Student: The target is a DUF4178 domain-containing protein from Caulobacteraceae: MSLLFKQLNDGWNADPNAPGEQVSLIDGNLILSFRLNWQAYDAQRRERGRLLFPGVRRFRLGPENDHAWFDGNGRYSGVAPHWGEFYEISGEVEANLPTDGWVVVGEGGQDGRHFLFFLRDTTFECFADDWSFERDRG

The starting nanobody, numbered sequentially along its chain, is: EVQLVESGGGLVQPGGSLRLSCAASDYTVSDYQHGWYRQAPGKGREFVAAILHQNITVYADSVKGRFTISRDNSKNTVYLQMNSLRAEDTAVYYCAAMDYSGDGKTYWGQGTQVTVSS

Here is the predicted structure of the unmutated complex.
């Protein structure tokens, strides 16, 4: 099966310069919080959003940034359609995943859905049961 | 070779505090991601906290607001500050180092016992 990247962020994105990403684990859900891009999307200044990943097995917040990606040295450089988007990935095999940087938080490590979000200075990646997006109420 | 040694465990009353230490040798703690895991009698090992390469911290919900993971590069040591301890925090606590240099190995300490009892 070929690698497939399905873009999941519709009508929102993280701040492209200073997303301020934070990670937490709540009731088996991994929460990735970030500042929203209020200039290009319908969001308030300083508003934050969060991605929720129930049933998370493991995650990686890797150091691969936009410069590395455009130079061909980032996660999925030359393969993913665009930098800075949130994707579900299909068709990847364990042998092609990075061997370093994973934090194990649940069981079933390679099972589940595969998610990736290119941020300004980091690349977030996880395996989980599902995903959702919500805005902070403030 | 990479070595991790936990210390600071002990017996403490509910509401008390402990600070666990994870002394690292043969590597520089700033080059690794670190985690604390715990295992209560008769249960599997569960995630407690992690500190990532940019000092981003992650906590299990059961400890958030009570526990703080940190590292001190000058002492080559990772810490877990545990406040407001509860009986359900009783477990053997393990320090983990996740290799960021590319060999993919996770290194574990031998564990330190924490017992929260009246």
């Amino acid at each position: 099966m070929s690698l497939l990247f399905k873009q999941l962020n519709d009508g929102w994105n993280a701040d492209p310069n200073a997303p301020g990403e934070q990670v937490s684990l709540i009731d088996g859900n991994l929460i990735l919080s970030f500042r929203l891009n209020w200039q290009a999307y319908d969001a308030q200044r300083r508003e934050r959003g969060r991605l929720l990943f129930p049933g998370v097995r493991r995650f990686r917040l890797g150091p691969e940034n936009d410069h590395a990606w455009f130079d061909g040295n980032g996660r999925y450089s030359g393969v993913a359609p665009h930098w800075g988007e949130f994707y579900e990935i299909s068709g990847e095999v364990e042998a092609n995943l990075p061997t370093d940087g994973w934090v194990v938080v649940g069981e079933g490590g390679q099972d589940g859905r595969h998610f990736l979000f290119f941020l300004r200075d980091t690349t977030f990646e996880c395996f989980a049961d599902d995903w959702s997006f919500e805005r902070d109420r403030g | 070779e990479v070595q991790l040694v936990e210390s600071g465990g002990g017996l403490v009353q509910p509401g008390g505090s402990l600070r666990l230490s994870c002394a690292a040798s043969d590597y520089t703690v700033s080059d690794y991601q670190h985690g604390w895991y715990r295992q209560a009698p008769g249960k599997g090992r569960e995630f407690v906290a992690a500190i990532l390469h940019q000092n981003i911290t992650v906590y299990a919900d059961s400890v958030k607001g009570r526990f703080t993971i940190s590292r001190d590069n000058s002492k080559n040591t990772v810490y877990l500050q545990m406040n407001s301890l509860r009986a359900e925090d009783t477990a053997v606590y393990y320090c983990a180092a996740m290799d960021y240099s590319g060999d993919g190995k996770t290194y574990w300490g031998q564990g330190t016992q924490v017992t929260v009892s009246s």

Tutor: Every structure and binding outcome here is a prediction, with no measurement behind it.

Student: What does L52→R in the binder's CDR2 do?

Tutor: Predicted binding is greatly reduced. L52 rests against target F59 and L61, and with arginine no reliable binding mode emerges. That hydrophobic patch probably cannot accommodate a charge.

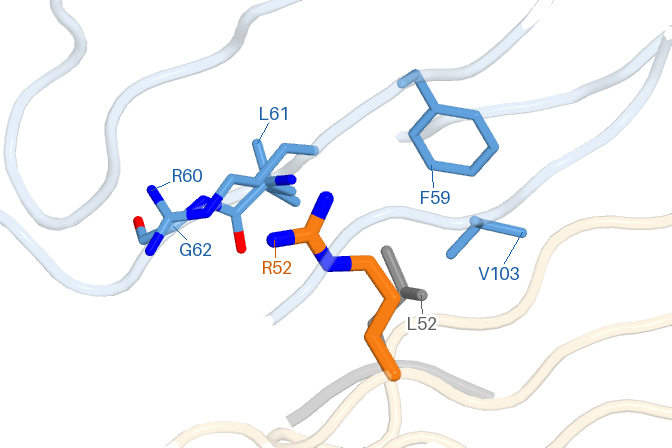
L52→R overlaid on the parent's pose near target F59 and L61, with the old side chain gray, the new one orange and target residues blue. Each close-up shows one of several predicted models, with close polar atoms joined by dashes; some don't hold up in repeat predictions, and the text doesn't count them.

Student: And G104→T in CDR3?

Tutor: It is disfavored by the calculation. The glycine only grazes target T99 and D100, and the threonine design has no dependable placement. A branched side chain may not suit the loop's shape, though such faint contacts explain little.

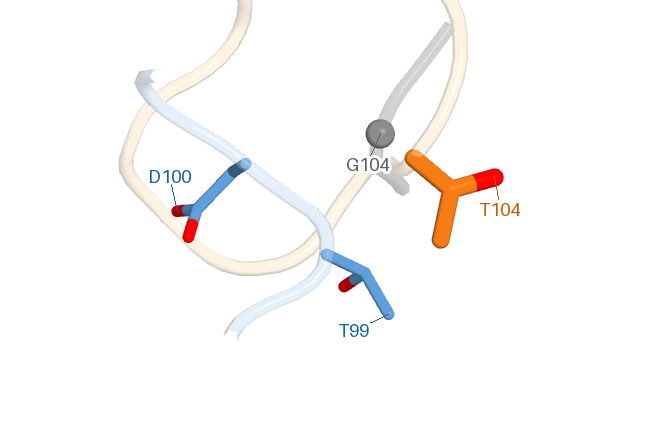
G104→T beside target T99 and D100.

Student: What about Q33→L/Y100→G/K105→L?

Tutor: That is predicted to be very harmful. In the parent sequence, Q33 in CDR1 hydrogen-bonds to the backbone of target G101. Y100 in CDR3 bonds to the backbone of target L61 and lies against target P63 and G101, while binder K105 has no lasting contact. The modelled complex becomes uncertain, plausibly because the side-chain bonds and aromatic ring are gone, but no single mutation can be blamed.

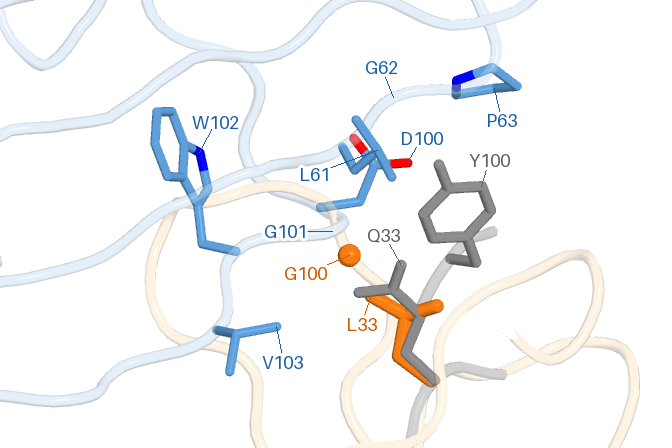
Q33→L and Y100→G overlaid on the parent's pose near target L61, P63 and G101.

Student: How does L52→W/I56→M fare?

Tutor: The calculation strongly disfavors it. Both original CDR2 residues touch target L61, and L52 also meets target F59. The replacements are still hydrophobic, yet no convincing complex forms, so size or shape may be the problem.

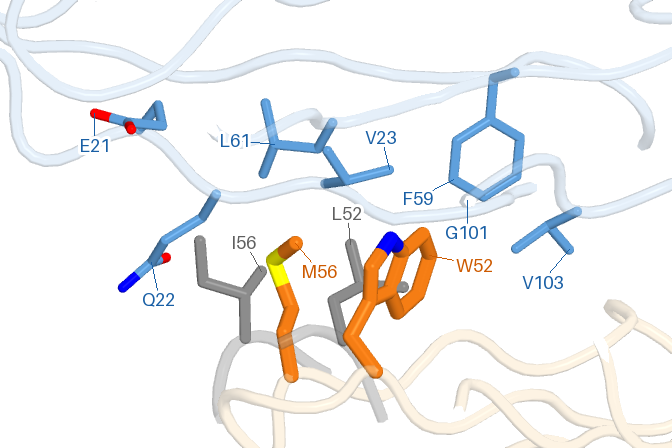
L52→W/I56→M near target V23, F59 and L61.

Student: And V58→N, also in CDR2?

Tutor: Predicted binding falls sharply. Valine sits against target V23 and F59, whereas the asparagine design cannot be placed reliably. Its amide would probably shed water there without finding hydrogen-bond partners.

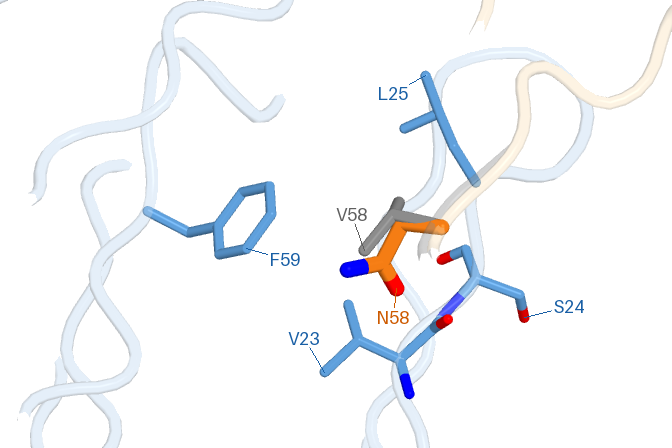
V58→N overlaid on the parent's pose near target V23 and F59.

Student: What happens with G102→P/G104→P in CDR3?

Tutor: Predicted binding is greatly improved, and this becomes the parent sequence. Both glycines only brushed target T99 and D100. Now P104 lies against target D100 and G101, while P102 has no stable contact. Binder A50, I56 and M98 also gain contacts with target V103, E21 and G101, respectively. Prolines restrict the backbone and may hold the loop in a suitable shape, though their separate contributions are unknown.

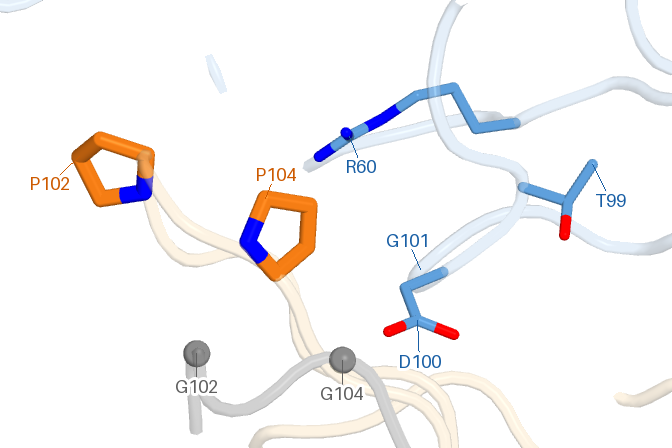
G102→P/G104→P near target T99, D100 and G101.

Student: What about S101→G in the same loop?

Tutor: It is predicted to be helpful and is carried forward. Neither residue holds a contact with the target, so the effect looks indirect, perhaps through a turn that glycine permits. Binder Q54 gains contacts with target L61 and T122, including a hydrogen bond to the L61 backbone, while binder P104 loses its packing against target G101.

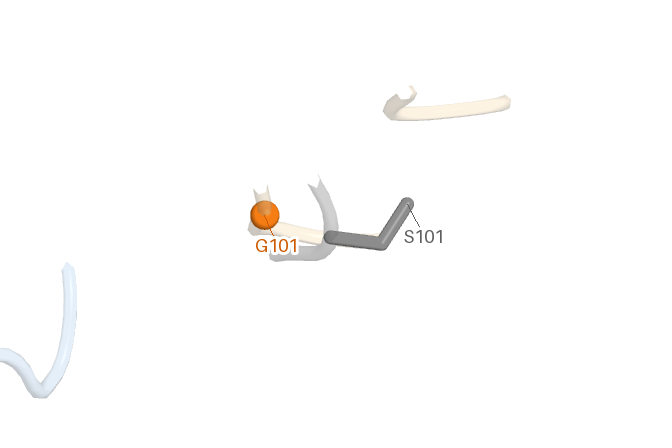
S101→G, with no target residue near enough to draw.

Student: And Q54→W in CDR2?

Tutor: It is strongly disfavored, leaving no trustworthy bound arrangement. Tryptophan probably cannot reproduce glutamine's bond to the target L61 backbone, and may be too bulky beside target T122.

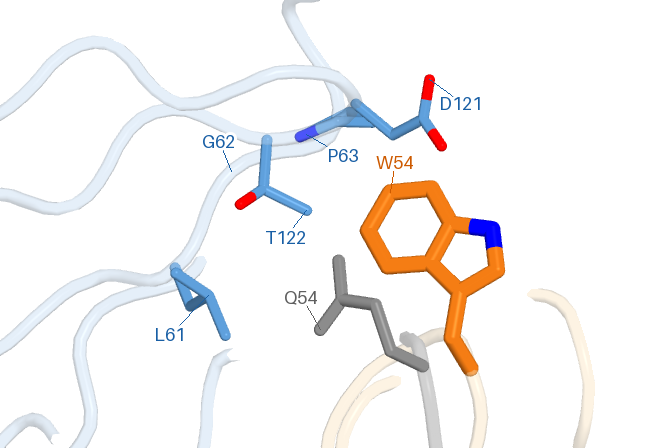
Q54→W near target L61 and T122.

Student: What does M98→S do in CDR3?

Tutor: Predicted binding is much reduced. Methionine covers target G101 and V103, and with serine the binder's position is unresolved. A short polar side chain likely leaves that surface uncovered.

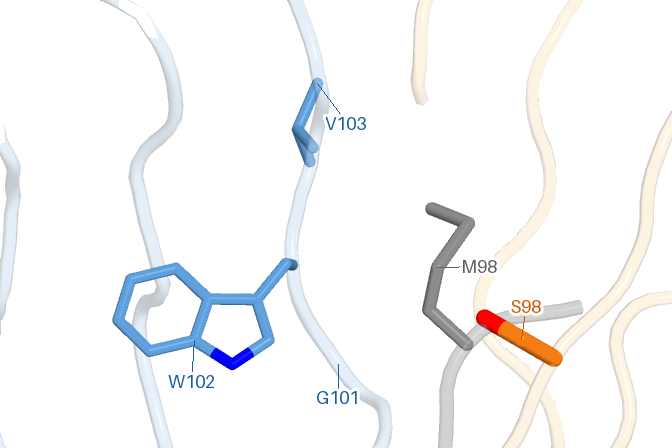
M98→S near target G101, W102 and V103.

Student: How about Q33→I?

Tutor: It is predicted to be very harmful, with no credible complex. Q33 only skims target R60, L61 and G101 in this parent sequence, so the contacts don't explain so large an effect. Isoleucine may sit poorly beside polar backbone groups.

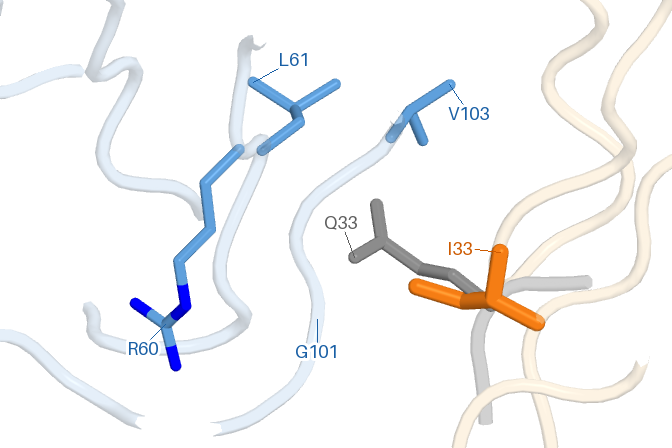
Q33→I near target R60, L61 and G101.

Student: And V58→L/Y100→D?

Tutor: The calculation strongly disfavors the pair and finds no settled binding mode. V58 fits against target V23 and F59, while Y100 here lies along target R60, G62, P63 and E64, hydrogen-bonding to E64. Leucine may crowd its site, and aspartate replaces a broad ring with a negative charge near that glutamate. Either could be responsible.

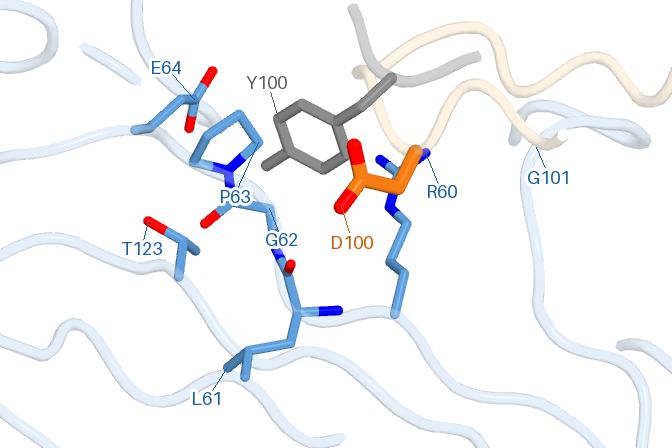
Y100→D overlaid on the parent's pose near target R60, P63 and E64.

Student: What about Y59→D/Y100→R?

Tutor: Predicted binding drops steeply, and the binder's placement becomes uncertain. Y59 in CDR2 scarcely reaches target L25, so losing the Y100 ring is the likelier cause, though it isn't isolated. Arginine could pair with target E64 but would also lie near the positive target R60.

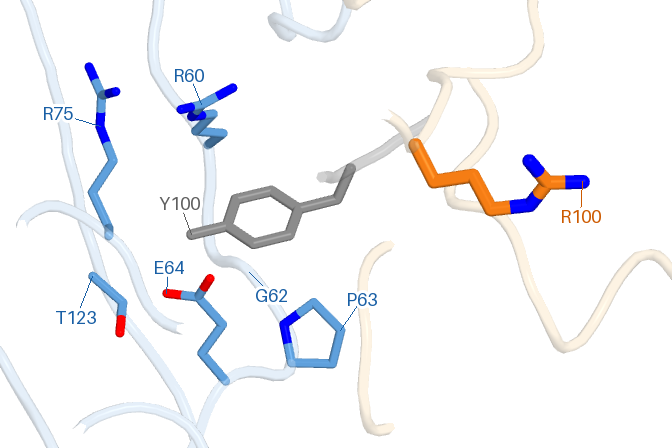
Y100→R overlaid on the parent's pose near target R60, P63 and E64.

Student: How does L52→V/M98→F/D99→E do?

Tutor: It is favored by the calculation and becomes the parent sequence. V52 keeps the contacts with target F59 and L61. F98 retains target G101 and V103 and adds W102, while E99, like the aspartate, just grazes target G101. Binder Q33 and H53 gain hydrogen bonds to the target L61 backbone, and binder I56 gains packing on that residue. Meanwhile, binder Q54 lets go of target L61, and binder F47 of target V103. A smaller residue at 52 and a ring at 98 may seat the loops better, but the credit belongs to the whole set.

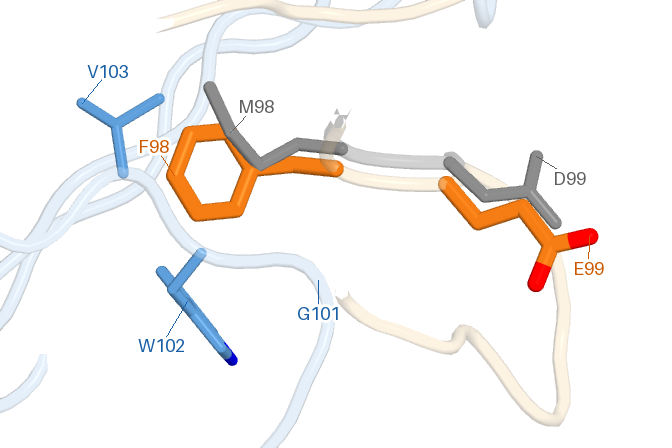
M98→F and D99→E near target G101, W102 and V103.

Student: What if G101→S restores the binder's serine?

Tutor: Predicted binding is greatly reduced. The glycine hardly reaches target R75, yet serine leaves no reliable complex. This agrees with the earlier comparison at this position and suggests that loop shape matters more than direct contact here.

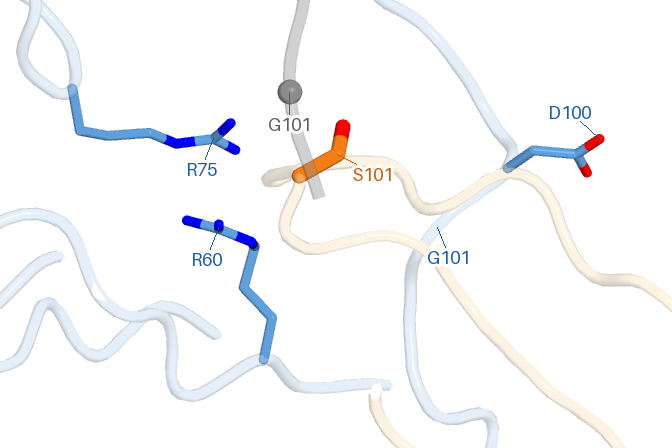
G101→S overlaid on the parent's pose near target R60, R75 and D100.

Student: And Q33→L/Y59→R/P102→N?

Tutor: Together they are predicted to be very harmful. Q33 contacts target R60 and V103 and bonds to the backbones of target L61 and G101. Leucine cannot make those bonds and merely brushes target R60 and L61. R59, like the tyrosine, grazes target L25. N102 bonds to target R75, where proline only skimmed target P98. Binder F47 regains target V103, but binder K64 and Y100 lose their bonds to the target backbone, and Y100 its packing on target R60. Losing glutamine is a plausible cause, though the other mutations may contribute.

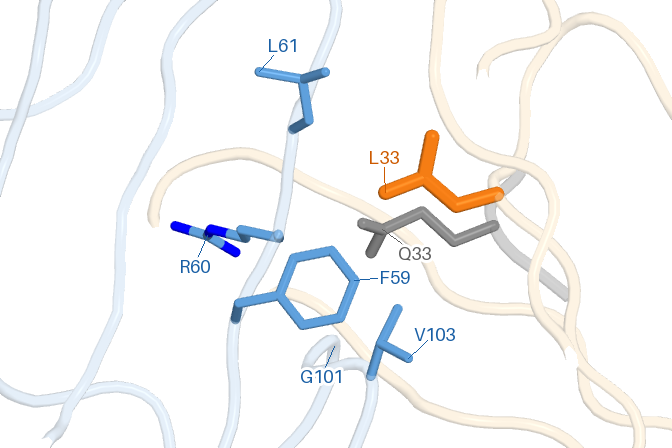
Q33→L near target R60, L61, G101 and V103.

Student: Which design comes out best overall?

Tutor: The one carrying L52→V/M98→F/D99→E/S101→G/G102→P/G104→P, with a confidently modelled interface and predicted binding far better than at the start: EVQLVESGGGLVQPGGSLRLSCAASDYTVSDYQHGWYRQAPGKGREFVAAIVHQNITVYADSVKGRFTISRDNSKNTVYLQMNSLRAEDTAVYYCAAFEYGPDPKTYWGQGTQVTVSS

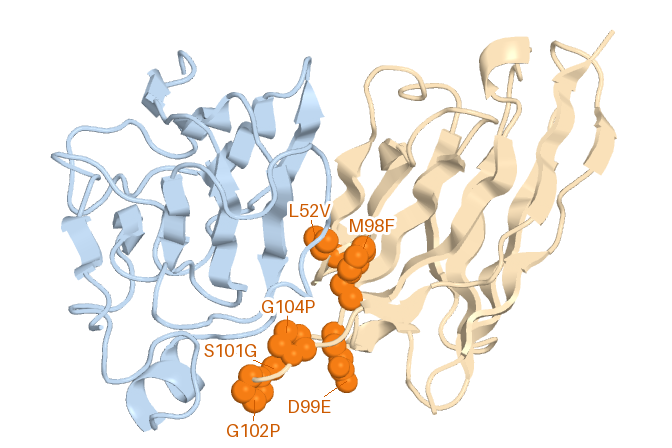
The final complex, with the target pale blue, the binder pale orange and side chains that differ from the start as orange spheres.

Student: So what does this target want from a binder?

Tutor: The predictions favor modest hydrophobic side chains at binder 52, 56 and 58, covering target V23, F59 and L61. They favor aromatic rings in CDR3, with F98 against target G101 to V103 and Y100 along target R60 to P63. Exposed target backbone takes hydrogen bonds from binder Q33, H53, Y100 and T106, and from framework Y37, D61 and K64, while framework F47 covers target L25 and V105. For loop shape, they favor glycine at binder 101 with the proline pair at 102 and 104.

In the binder, they disfavor arginine at 52, small polar residues at 58 or 98, tryptophan at 54, threonine at 104 and serine at 101. Designs that make Q33 aliphatic or remove the Y100 ring are also disfavored, though the latter always carry other mutations too.